Q: The target is 4a-hydroxytetrahydrobiopterin dehydratase from unclassified Nitrosomonadales, possibly just one domain of it.

Target sequence: MKLNDKDINSALLDLDGWVIDGSRIKKIIPMYNWKGVMMLANAIGHIAERAWHHPDILLSFSSITVFLSTHDVGGISQKDIALAKKIDDLINWDPSKDDGSLEGNPLGSEHRYIAK

Starting minibinder, the first reference: GKPSLSIKVLRQTKNSALLNIRVGDRSKEVEVKLSKIEKLLGESALTVIIMRRIAKEMRAQGVVIKSVDISDDESGKKKVIKYDTENGEASVTV

A: Every structure and binding effect here is a prediction, presumably a reasonable guess, but never a measurement.

Q: What happens when the binder changes Met51 to Thr, Ser67 to Leu and Val68 to Glu?

A: Predicted affinity is far lower, with no reliable pose. In the reference, helical Met51 covers target Leu12 and Leu13, strand residue Val68 lies against target Asn9, Ser10 and Leu13, and Ser67 only grazes the target. Shortening one hydrophobic side chain and charging another probably leaves those leucines poorly covered.

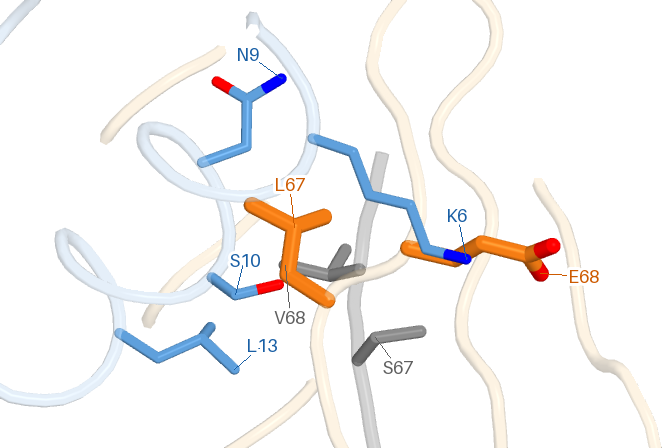
Val68 to Glu and Ser67 to Leu, overlaid on the earlier pose near target Lys6, Asn9, Ser10 and Leu13, with old side chains gray, new ones orange and target residues blue. Each close-up shows one of several predicted models, with close polar atoms joined by dashes; the text goes by what most predictions agree on, which may be fewer bonds.

Q: And Ile37 to Asn, Leu40 to Ile and Arg59 to Leu?

A: Predicted affinity is about the same, so the reference stays, but the mutant docks differently. Position 37, in the first helix, leaves target Ile28 and Pro30 for Tyr32, Leu107 and Ala115, while Ile40 meets target Tyr32 and Arg112. Position 59 trades a salt bridge with target Asp14 for packing on Asn9, Leu12 and Leu13.

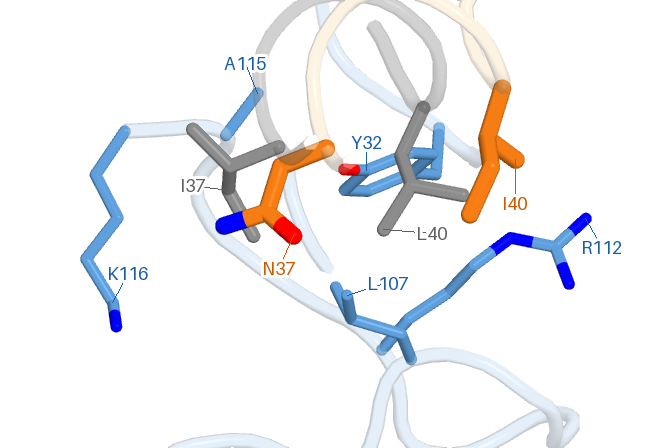
Ile37 to Asn and Leu40 to Ile, with the old binder overlaid on the new pose, near target Tyr32, Leu107, Arg112 and Ala115.

Q: What about Leu40 to Gln, Leu41 to Val and Arg52 to Glu?

A: The mutant has far lower predicted affinity and no dependable placement. The reference's Leu41 rests on target strand residues Val19, Lys26 and Ile28, which valine may struggle to reach. Its Arg52, in the second helix, pairs with target Asp16 and hydrogen-bonds to the target backbone; glutamate would likely repel that aspartate.

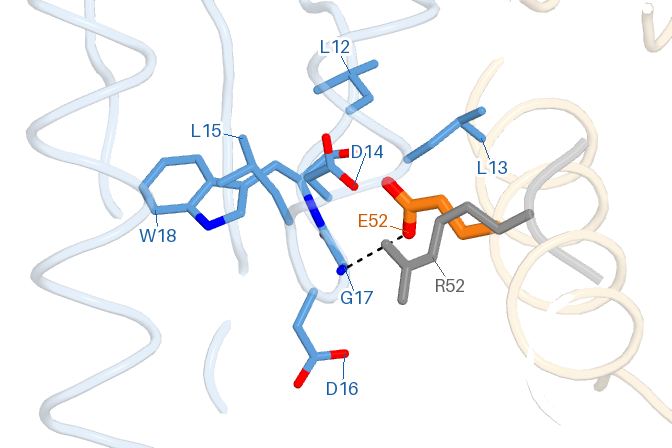
Arg52 to Glu beside target Leu12, Leu15 and Asp16.

Q: How do Ile21 to Val, Val48 to Phe and Val68 to Ala fare?

A: Predicted affinity is higher, and this becomes the reference. Helical Phe48 meets target Leu12 and Val19 as valine did, perhaps filling the space better. Ala68 keeps its backbone hydrogen bond to target Ser10 and its Leu13 contact, while Val21 makes no lasting contact. Binder Leu41 gains target Lys27, and binder Met51 loses Leu12. No single replacement can be credited.

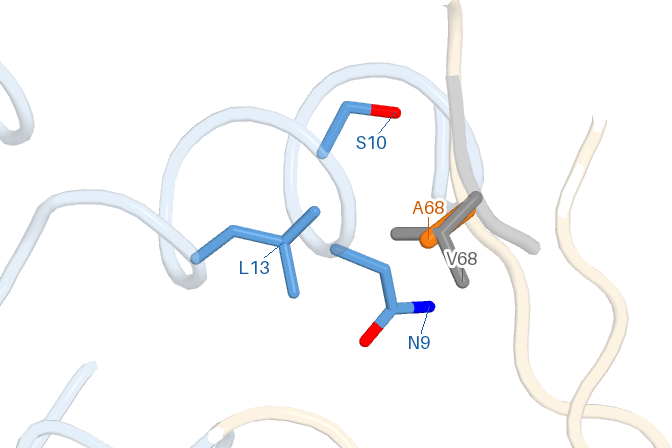
Val68 to Ala beside target Asn9, Ser10 and Leu13.

Q: Suppose Arg59 to Tyr comes with Asp69 to Tyr?

A: That gives far lower predicted affinity and an uncertain pose. Arg59 pairs with target Asp14, and strand residue Asp69 touches target Lys6 and hydrogen-bonds to Asn9. Bulky, neutral rings may suit these polar partners poorly.

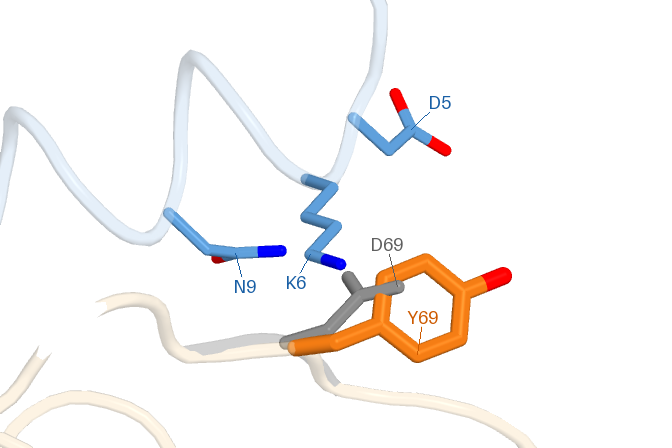
Asp69 to Tyr, overlaid on the earlier pose near target Asp5, Lys6 and Asn9.

Q: What of Ile37 to Pro with Phe48 to Trp?

A: Predicted affinity is essentially unchanged, and the reference stands. Pro37 still sits against target Ile28 and Pro30. Trp48 retains target Leu12 and Val19, reaches Ile20 and hydrogen-bonds to Asn9. The larger ring apparently fits, though added contacts bring no net gain.

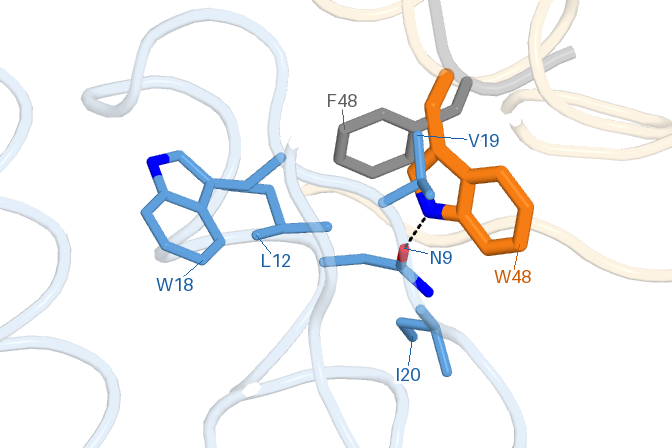
Phe48 to Trp among target Asn9, Leu12, Val19 and Ile20.

Q: And Leu41 to Phe with Phe48 to Tyr?

A: Here predicted affinity is far lower. Phe41 keeps target Val19, Lys26 and Ile28 but loses Lys27 and its backbone hydrogen bond to Lys26. Tyr48 keeps phenylalanine's partners and adds target Ile20. A rigid ring at 41 or a poorly accommodated hydroxyl at 48 could be responsible.

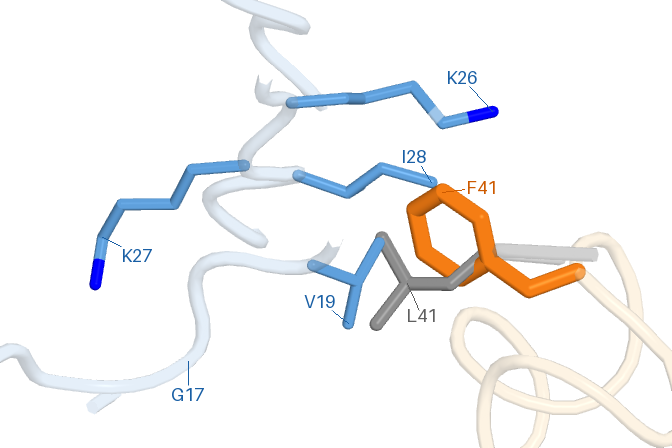
Leu41 to Phe against target Val19, Lys26, Lys27 and Ile28.

Q: What follows from Ile37 to Val, Arg59 to Phe and Ile70 to Thr?

A: Far lower predicted affinity, without a trustworthy pose. The mutant trims side chains that touch target Ile28 and Pro30 (position 37) and Asn9 (strand position 70), and removes the charge facing target Asp14. These losses may add up.

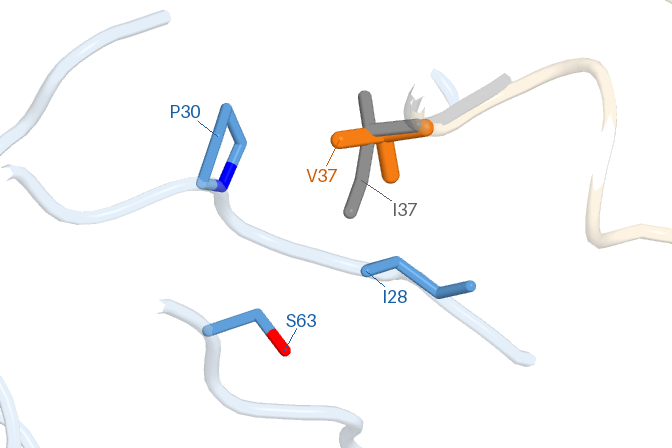
Ile37 to Val, overlaid on the earlier pose near target Ile28, Pro30 and Ser63.

Q: How about Phe48 to Glu and Ala68 to Thr?

A: Predicted affinity ends up far lower, and the docking is unresolved. Glutamate would put a charge where phenylalanine covers hydrophobic target Leu12 and Val19, a likely penalty. Thr68 also adds a hydroxyl where alanine meets target Leu13.

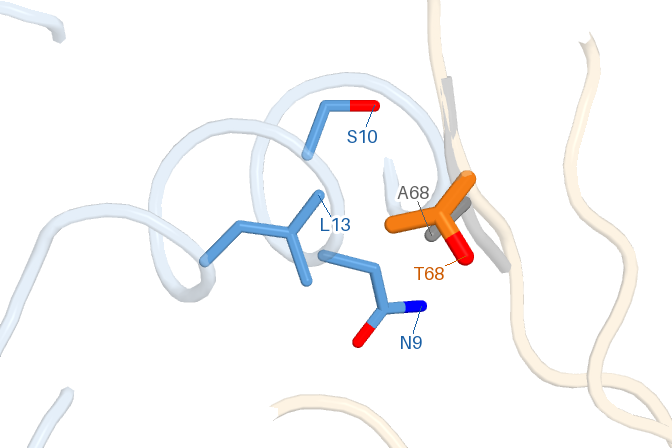
Ala68 to Thr near target Asn9, Ser10 and Leu13.

Q: What do Ile37 to Lys and Tyr83 to Phe do?

A: They make predicted affinity lower. Lys37 preserves the packing on target Ile28 and Pro30 and adds a hydrogen bond to the target's Ser62 backbone. Strand position 83, previously without steady contact, brushes target Leu13. The contacts don't explain the decline, though a charge beside hydrophobic residues may be costly.

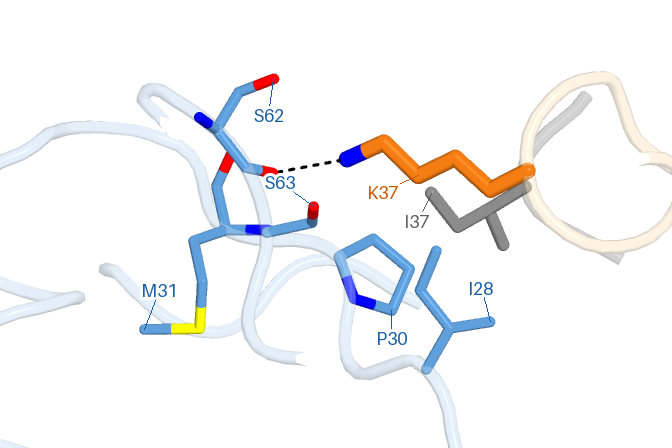
Ile37 to Lys near target Ile28, Pro30 and Ser62.

Q: And Leu41 to Met with Ala68 to Gly?

A: This mutant's predicted affinity is far lower. Met41 holds target Val19 and Ile28 but loses Lys26 and Lys27. Gly68 hydrogen-bonds to target Ser10, yet both it and binder Ala55 lose target Leu13. Thinner packing on both patches is a plausible cause.

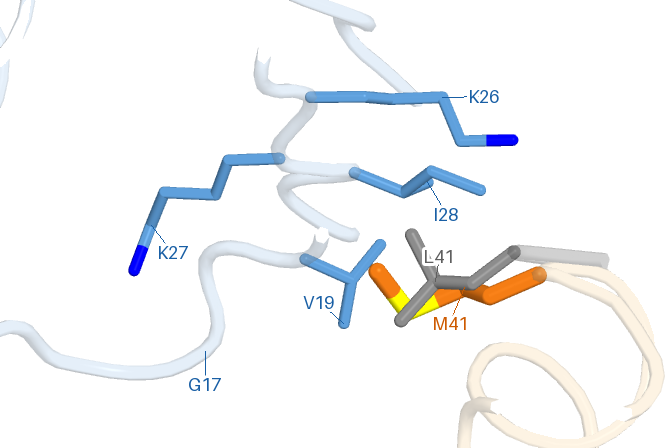
Leu41 to Met beside target Val19, Lys26, Lys27 and Ile28.

Q: What about Met51 to His, Ala55 to Val and Ile70 to Leu?

A: Far lower predicted affinity results, and no convincing complex emerges. The reference's Met51 and Ala55, a helical turn apart, share target Leu13, while its Met51 and Ile70 touch target Asn9. A polar ring and a bulkier neighbour may disturb that fit.

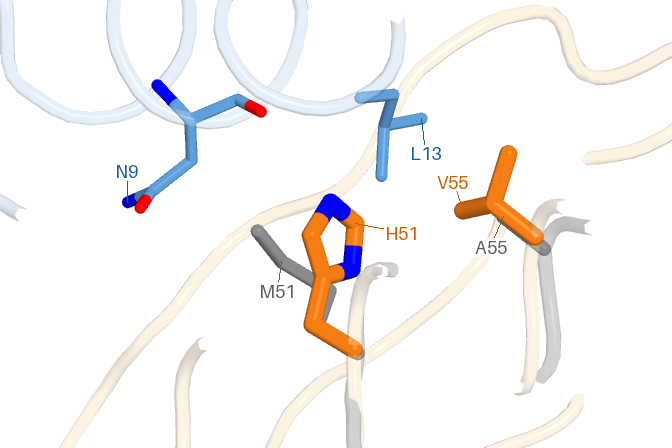
Met51 to His and Ala55 to Val, overlaid on the earlier pose near target Asn9 and Leu13.

Q: What if Leu41 to Met is paired with Met51 to Asn?

A: Predicted affinity is again far lower, with the pose in doubt. Methionine may fit the target's strands less well than leucine, and short, polar asparagine seems a poor cover for target Leu13.

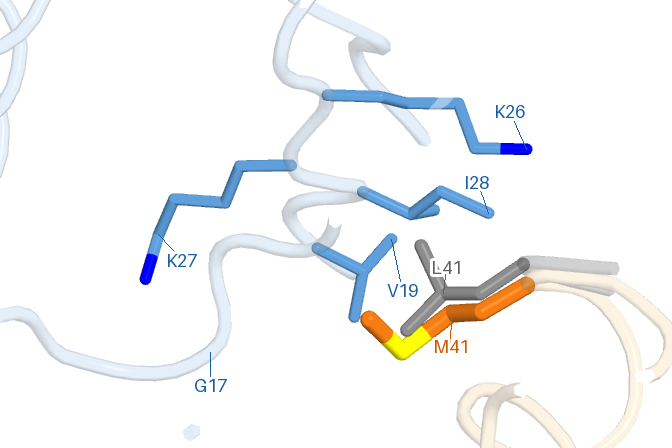
Leu41 to Met with target Val19, Lys26, Lys27 and Ile28.

Q: And Leu41 to Glu with Arg52 to Leu?

A: For this pair predicted affinity is far lower, and no pose is credible. Glutamate would face hydrophobic target Val19 and Ile28, a mismatch the nearby lysines may not offset. Leu52 cannot reproduce arginine's salt bridge to target Asp16 or its hydrogen bond to the Leu15 backbone.

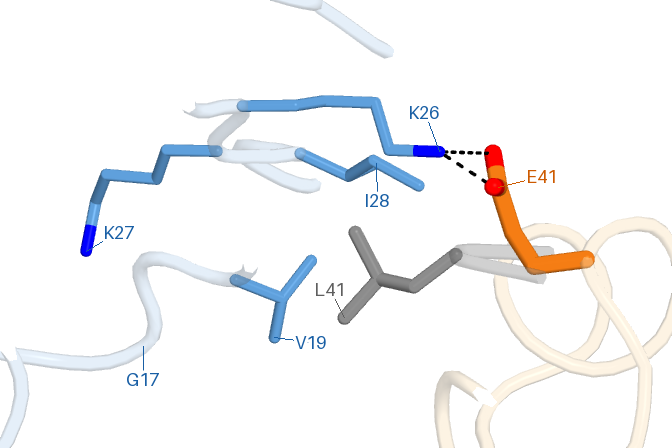
Leu41 to Glu near target Val19, Lys26, Lys27 and Ile28.

Q: How do Lys39 to Arg and Lys82 to Ser turn out?

A: Predicted affinity is higher, making this the reference. Neither helix position 39 nor strand position 82 steadily touches the target before or after, so contacts offer no explanation.

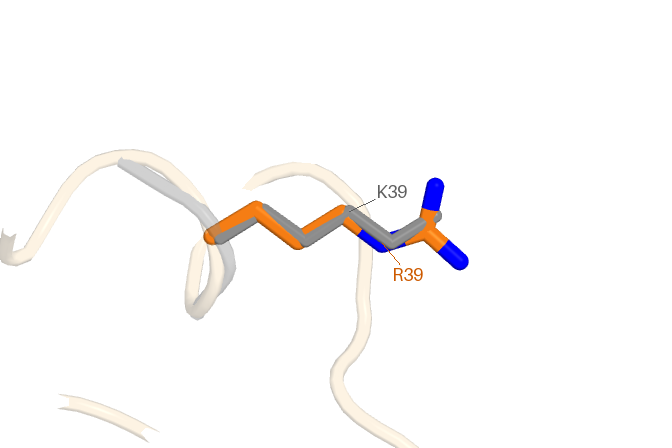
Lys39 to Arg, with no target residue close enough to draw.

Q: What about Ser44 to Asn and Ile49 to Lys?

A: The mutant has higher predicted affinity, and both replacements are kept. Neither loop position 44 nor helix position 49 has steady target contact in the reference or mutant. However, binder Arg52 shifts from target Leu15 and Asp16 to Gly17 and a hydrogen bond with the Trp18 backbone, and binder Leu41 loses its hydrogen bond to target Lys26. The benefit may be indirect.

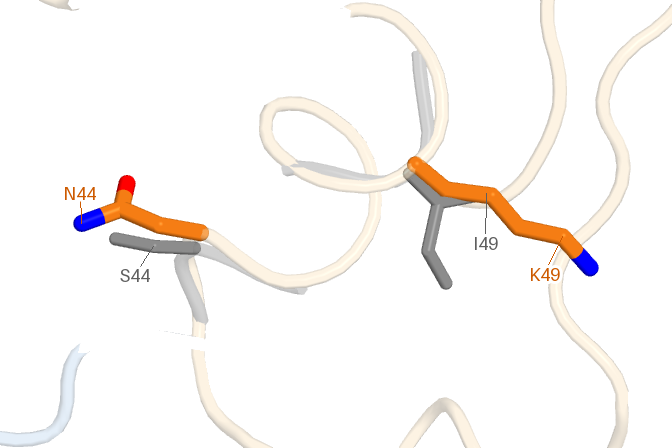
Ser44 to Asn and Ile49 to Lys, with no target residue close enough to draw.

Q: Which design is best overall?

A: That last mutant, with a confidently modelled interface and far higher predicted affinity than the start. It carries Val21, Arg39, Asn44, Phe48, Lys49, Ala68 and Ser82.

Final sequence: GKPSLSIKVLRQTKNSALLNVRVGDRSKEVEVKLSKIERLLGENALTFKIMRRIAKEMRAQGVVIKSADISDDESGKKKVISYDTENGEASVTV

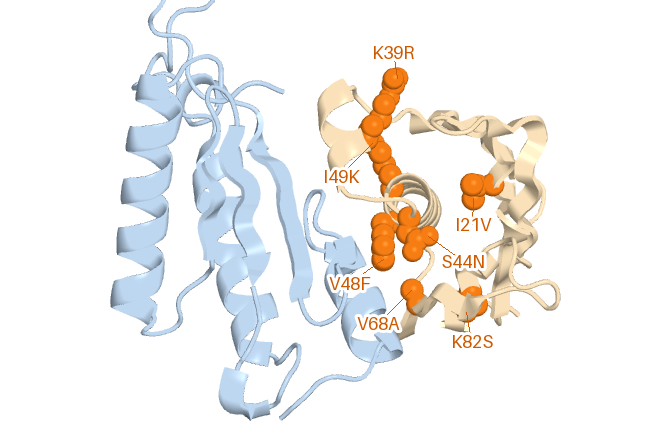
The final complex, target pale blue and binder pale orange, with side chains that differ from the start as orange spheres.

Q: What does this target want from a binder?

A: The predictions favor hydrophobic cover for the target's strands and helix: Ile37 on Ile28 and Pro30, Leu41 on Val19 and Ile28, Phe48 on Leu12, Val19 and Ile20, and Met51, Ala55 and Ala68 around Leu13. Proline at 37 and tryptophan at 48 appear tolerated together.

Around that core, they favor binder Arg52 bonding to the target backbone, Arg59 facing target Asp14, and binder strand residues 68 to 70 along target Lys6, Asn9 and Ser10, with Asp69 as a hydrogen-bond partner.

They disfavor replacing binder Leu41 or Arg52, polar residues at 51, charges at 37, 48 or 68, and glycine at 68. Because replacements always came in groups, each of these preferences is an inference.